A phenylalanine sits among leucines and a valine on a helical stretch of ZapA, a cell division protein from Bacteroidales, offering a broad aromatic surface to a partner. Our binder is a 70-residue minibinder made of two helices joined by a loop.

Target sequence: MKDKLNITIRIAELPPFALQIDRKEEEMIRNAEYNVNKLWRTWRQRFTDKSSTEVLGMVAFQFAKLFTVLNRQADETVAVLDRFERQLDSLLLDIDALGSGGSMPPSDADKRP

Starting binder: SRPKTRHERKLEELLREIEEDMEKHRAFIRDIEGMGYSEDILDYLRAQYRLFEDMYDRVYDVYEEVKRRS

Modelled complex:
């Protein structure tokens, strides 16, 4: 059975709006609200020649751009890490085949008097 | 000095490739750090970087073991 909440979202200087959410989502949604407002407050101070709404538009674009970059990177990250994993696994199999039947012997440096 | 084994050279190449991806992520994070994002967003980006760091550390441990045994 789902727990539902009714919450109010306050973004920049816009009229507040309501959402009905799952209780388990509340922290994520409050974080999203905070993140947008944090960047908007920071950029309001930096772009003093822009209206509140213009800065909000810039913030919305910046988050959309960040998401676009991260979405692309997520696919690349999975592929790249999978490639590294396969290369390492191949090397480990080669090393194990050379030393199968027990532990690898100590290096010659470990045998010094 | 001693000649490097084929496995040692391949592990060094893999470490270099991982380090290059790590630097790309670090450069991206540096570009964003001054924009005013919350720490939660920066921590998310740093968590992505840590996936590569973990891979590097895993490969590095194997590399050191191979080097020790050769």
């Amino acid at each position: 059975m789902k727990d539902k909440l009714n919450i109010t979202i306050r973004i920049a200087e816009l009229p507040p709006f309501a959402l009905q959410i799952d209780r388990k989502e509340e922290e994520m949604i409050r974080n999203a609200e905070y993140n947008v407002n944090k960047l908007w407050r920071t950029w309001r101070q930096r772009f003093t020649d822009k209206s509140s709404t213009e800065v909000l538009g810039m913030v919305a674009f910046q988050f959309a751009k960040l998401f676009t970059v991260l979405n692309r990177q997520a696919d690349e990250t999975v592929a790249v890490l999978d490639r590294f994993e396969r290369q390492l696994d191949s090397l480990l199999l080669d090393i194990d085949a050379l030393g199968s039947g027990g532990s690898m012997p100590p290096s010659d440096a470990d045998k010094r008097p | 000095s001693r000649p490097k084994t084929r496995h040692e050279r391949k592990l060094e190449e893999l470490l270099r490739e991982i380090e290059e991806d790590m630097e790309k992520h670090r450069a991206f994070i540096r570009d964003i750090e001054g924009m005013g994002y919350s720490e939660d967003i920066l921590d998310y980006l740093r968590a992505q970087y840590r996936l590569f760091e973990d891979m590097y550390d895993r490969v590095y441990d194997v590399y050191e073991e191979v080097k020790r045994r050769s």

All structures and outcomes here are computed, and none has been tested by experiment.

That phenylalanine is target F84, and both binder helices rest against it. The binder's loop lies farther along the site, near target F63 and L66. Each step makes replacements in the template, the best binder so far, and is compared with it.

Step 1 makes E23D in helix 1 and Y37F in the loop, and predicted affinity holds steady. Position 23 has no lasting target contact. F37 still packs against target F63 and L66 but lacks the hydroxyl to hydrogen-bond with Q62, and neighboring backbone hydrogen bonds disappear. New packing by binder F28 may compensate. The template stays.

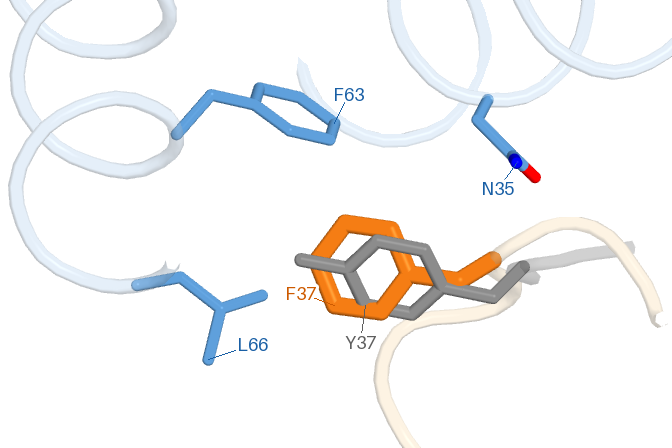
Y37F beside target N35, F63 and L66, with the old side chain gray, the new one orange and target residues blue. Only one of the repeated predictions is pictured each time, with dashes for its possible hydrogen bonds; the discussion ignores those that don't recur across predictions.

Step 2 combines I18T, Y37L and I41F, which are predicted to weaken binding. T18 still touches target F84, but the smaller L37 loses target L39, Q62 and L66, while F41, early in helix 2, trades target N35 and F63 for L70. The binder shifts and sheds backbone hydrogen bonds around the loop, suggesting a disturbed fit there. We keep the template.

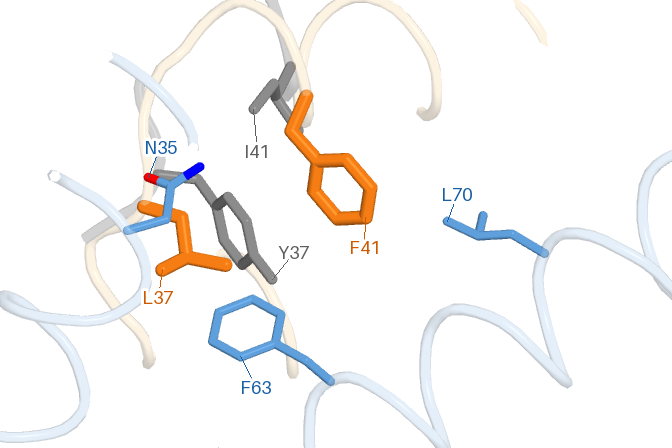
Y37L and I41F with target N35, F63 and L70.

In step 3, I41H, L45F and R58N, all in helix 2, are computed to be strongly unfavorable. No reliable binding arrangement emerges, so we can only reason from the old contacts. I41 packed against target N35 and F63, L45 grazed L70, and R58 formed a salt bridge with E85 that neutral asparagine cannot make. None is kept.

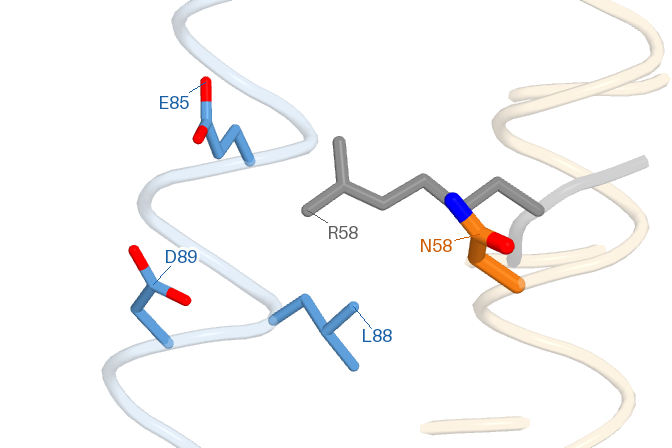
R58N near target E85, L88 and D89.

With L11P and I18T in step 4, predicted affinity falls. These helix 1 positions lose their packing on target L91 and F84, respectively, and the binder moves. Proline disrupts helices and threonine offers less nonpolar surface than isoleucine, so either could contribute. The template stands.

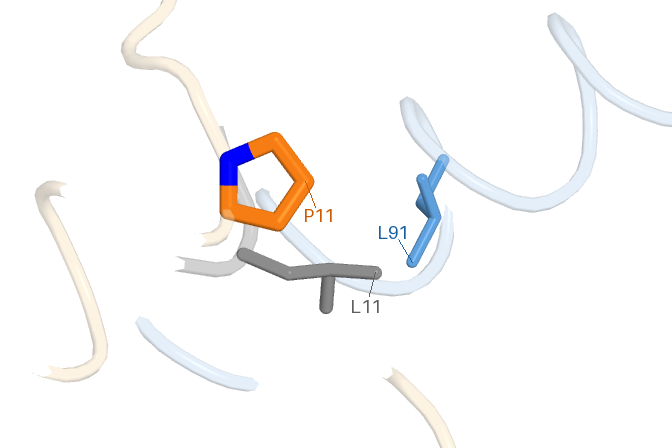
L11P beside target L91.

Step 5 tries S38T and L45W, with little predicted effect. In the loop, T38 keeps the hydrogen bond to target N35 and packs more widely, while W45 spreads over target L66, V69 and L70. Extra contact does not guarantee a predicted gain, and neither is adopted.

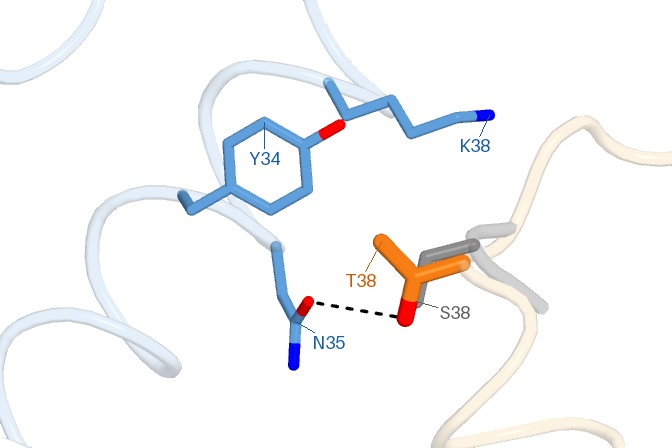
S38T with target Y34, N35 and K38.

Step 6, with I18L, V62A and K67M, is computed to be neutral. L18 preserves nonpolar packing on target F84. Near the end of helix 2, A62 only brushes target L88 and L92, and position 67 stays clear of the target. That end seems to tolerate a smaller side chain. The template is unchanged.

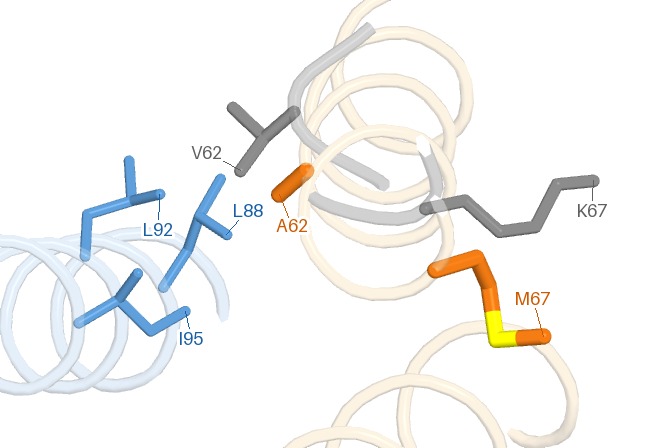
V62A and K67M with target L88, L92 and I95.

The replacements of step 7, L14H, I41Y and R69M, are expected to hurt badly. The complex cannot be placed with confidence. Binder R69 had no steady contact, whereas L14 packed on target F84, Q87 and L88, and I41 on N35 and F63. Bulky rings may fit these spots poorly, and position 41 has now figured in several setbacks. All are dropped.

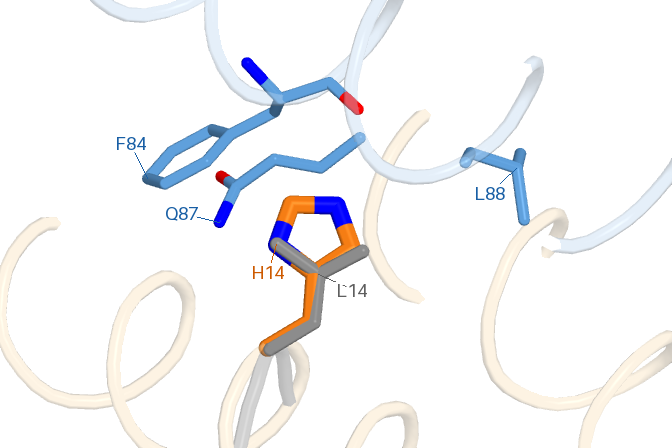
L14H overlaid on the template's pose, near target F84, Q87 and L88.

Step 8 introduces H7E and R16E in helix 1, and predicted binding is about the same. H7 packed on target D94 and I95, while E7 brings a negative charge near D94, apparently at little net cost. Position 16 has no steady contact. The template remains.

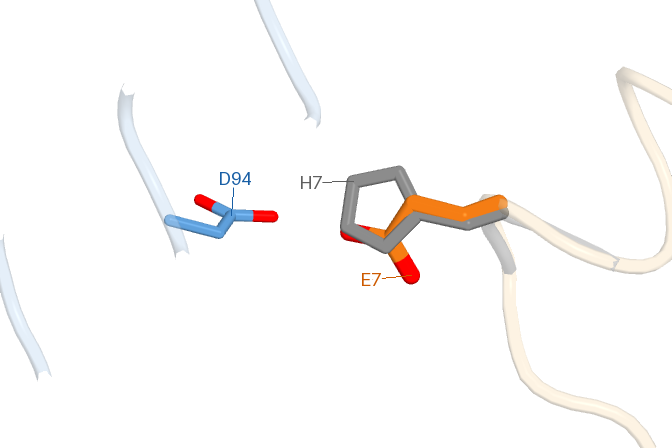
H7E next to target D94.

Step 9 pairs Y37R with F52N and is computed to be unfavorable. R37 leaves the nonpolar patch around target F63 for N31, Y34 and N35. In helix 2, F52 covered target T77, V80, L81 and F84, but N52 hardly reaches the surface. The binder shifts, plausibly because two aromatic anchors have become polar. Both are discarded.

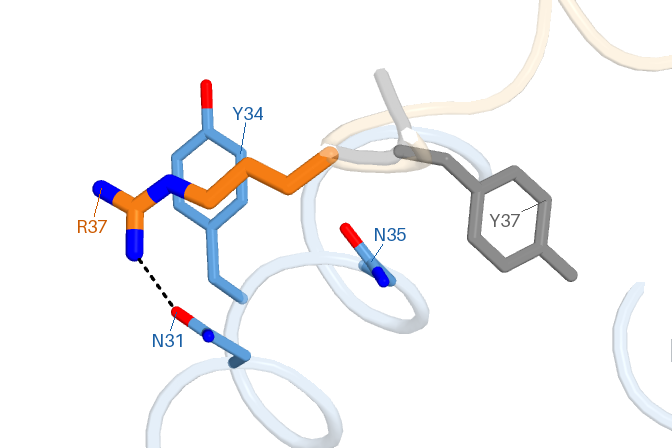
Y37R with target N31, Y34 and N35.

L14Q and E17D, in step 10, leave predicted affinity level. Q14 only skims target Q87 and L88, and the shorter D17 loses the salt bridge to target R83 while still touching F84. Polarity at binder position 14 is therefore unlikely to explain step 7 by itself. We keep the template.

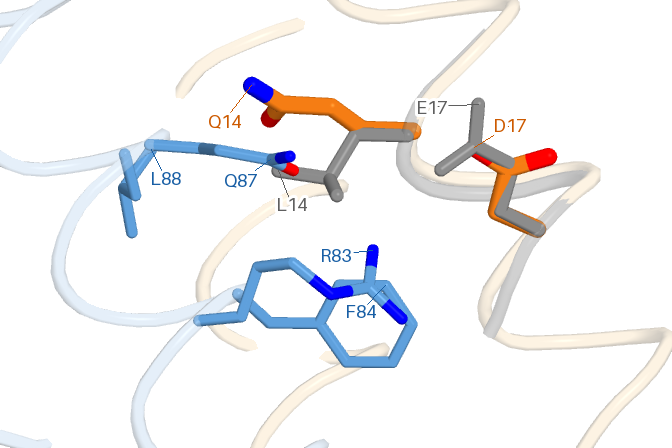
L14Q and E17D with target R83, F84, Q87 and L88.

Step 11 makes F28L and R69Q, which are expected neither to help nor to hurt. Late in helix 1, L28 keeps target V69 but loses L66, so the ring seems dispensable. Binder position 69 remains out of contact. Neither is carried forward.

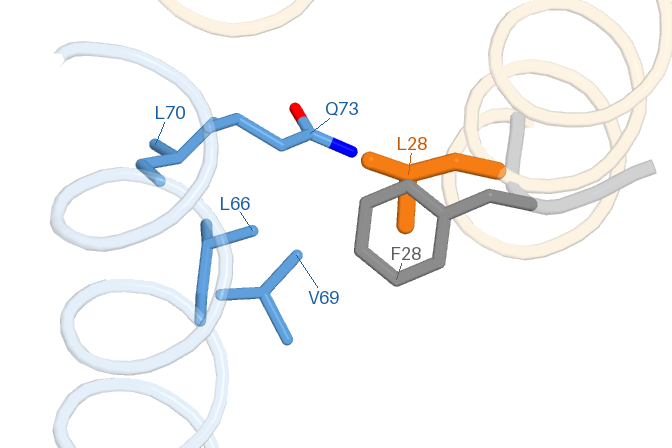
F28L with target L66, V69, L70 and Q73.

For step 12, E17M and K67R, the prediction is no real change in binding. M17 packs against target R83 instead of pairing with its charge, again suggesting that this salt bridge is optional. R67 makes no lasting contact. The template stays.

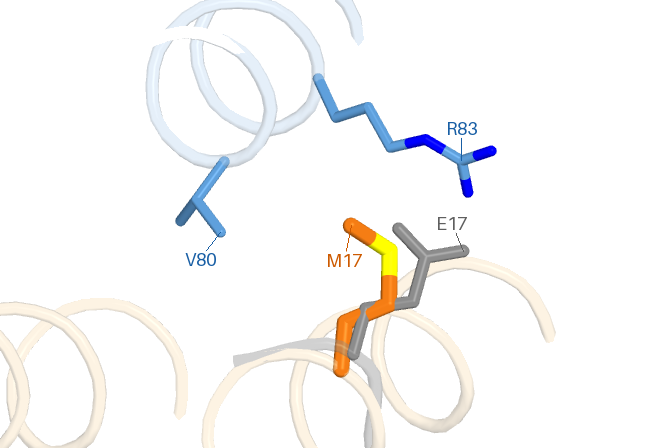
E17M near target V80 and R83.

Step 13 brings Y37F, M55F and R58A, and predicted affinity falls sharply. No dependable pose results. Since Y37F was tolerated in step 1, suspicion rests on helix 2: a rigid ring replaces the flexible M55 that lay on target L81 and F84, and alanine cannot pair with target E85. The set is rejected.

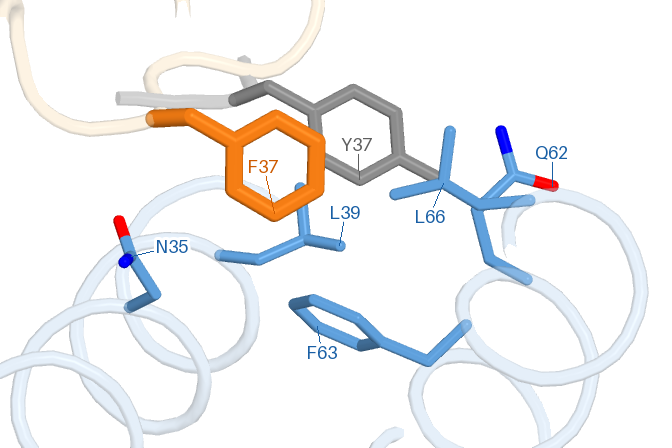
Y37F with target N35, L39, Q62, F63 and L66.

In step 14, E17R and L51Y are computed to make little difference. R17 abandons target R83 and F84 and just grazes E76 and V80, while Y51 moves from target L81 to T77. Even charge reversal at binder position 17 appears tolerable. The template holds.

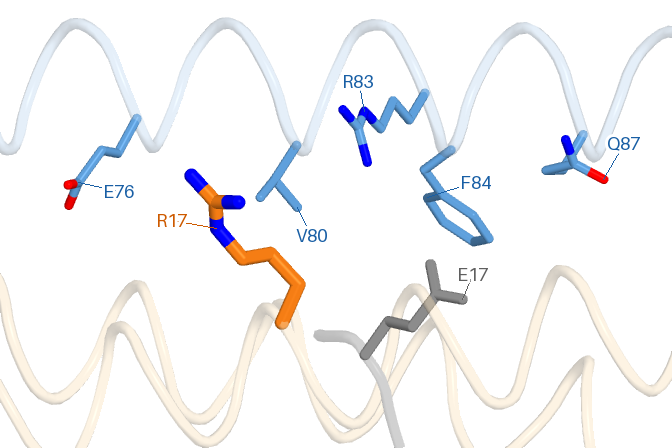
E17R with target E76, V80, R83, F84 and Q87.

Step 15 makes D21E and M35K in helix 1, which are predicted to strengthen binding. D21 scarcely reached target V80 and F84, whereas glutamate, one carbon longer, packs on both. K35 loses the backbone hydrogen bond to target W43, and binder F28 gains target L70 and Q73. The added reach may explain the improvement, though it is not isolated. This becomes the template.

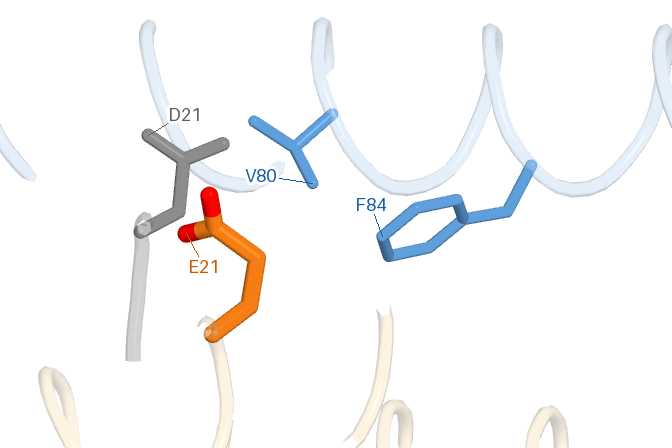
D21E against target V80 and F84.

With H7E and H25F in step 16, predicted affinity rises. E7 keeps packing on target I95 and L98 but leaves D94. F25 packs on target Q73, where histidine made a hydrogen bond. In helix 2, L45 settles onto target L70 and Q48 hydrogen-bonds to T77. H7E brought no gain in step 8, which points toward F25, although the background differs. Both enter the template.

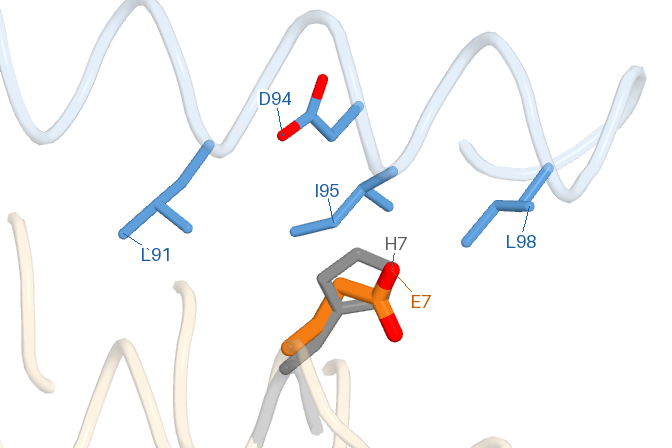
H7E with target L91, D94, I95 and L98.

Step 17 combines F28L, G34D and Y37F, and is expected to help. L28 retains only target Q73, but binder I32 now reaches L66. F37 gives up its hydrogen bonds and adds target L39 to its packing. Binder D34 and K35 restore backbone hydrogen bonds to target R46 and W43, although K35 nears the like-charged target K65. F28L and Y37F gave no gain earlier, so G34D or the combination may be seating the loop better. All three join the template.

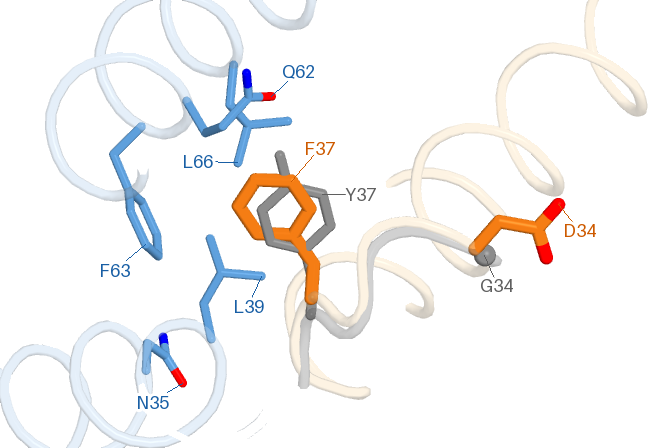
Y37F and G34D with target N35, L39, Q62, F63 and L66.

Step 18 tries F37Y, R58L and R69K, which are predicted to weaken binding greatly. Y37 keeps most of its packing and hydrogen-bonds to the backbone of target Q62, and position 69 remains uninvolved. L58 still touches target L88 but cannot form the salt bridge with E85. That loss is the likeliest cause, since earlier templates carried Y37. None is kept.

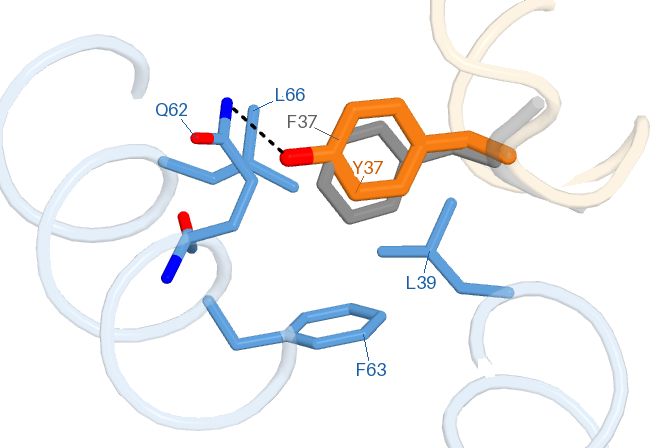
F37Y with target L39, Q62, F63 and L66.

The best design is the template from step 17, carrying H7E, D21E, H25F, F28L, G34D, M35K and Y37F. It is predicted to bind far more strongly than the start, with a confidently modelled interface.

Final binder: SRPKTREERKLEELLREIEEEMEKFRALIRDIEDKGFSEDILDYLRAQYRLFEDMYDRVYDVYEEVKRRS

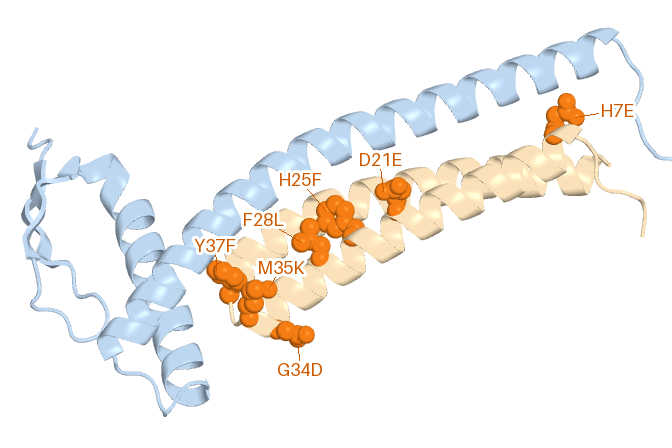
The final complex, with the target pale blue, the binder pale orange and the side chains that differ from the start as orange spheres.

For this target, the predictions favor nonpolar cover of the strip from V80 to L91, supplied by binder L11, L14, I18, F52 and M55, with E21 long enough to join in. They favor arginine at binder position 58, facing target E85: every variant lacking it does far worse, though always alongside other replacements. Toward the loop, they favor F25 against target Q73, isoleucine at 41, an aromatic ring at 37 against target F63 and L66, and backbone hydrogen bonds to target K38, W43 and R46.

Binder positions 17, 28 and 62 appear forgiving. The choices to avoid, each seen only in combination, are proline at 11, histidine at 14, threonine at 18, leucine or arginine at 37, rings at 41 or 55, and a small polar residue at 52.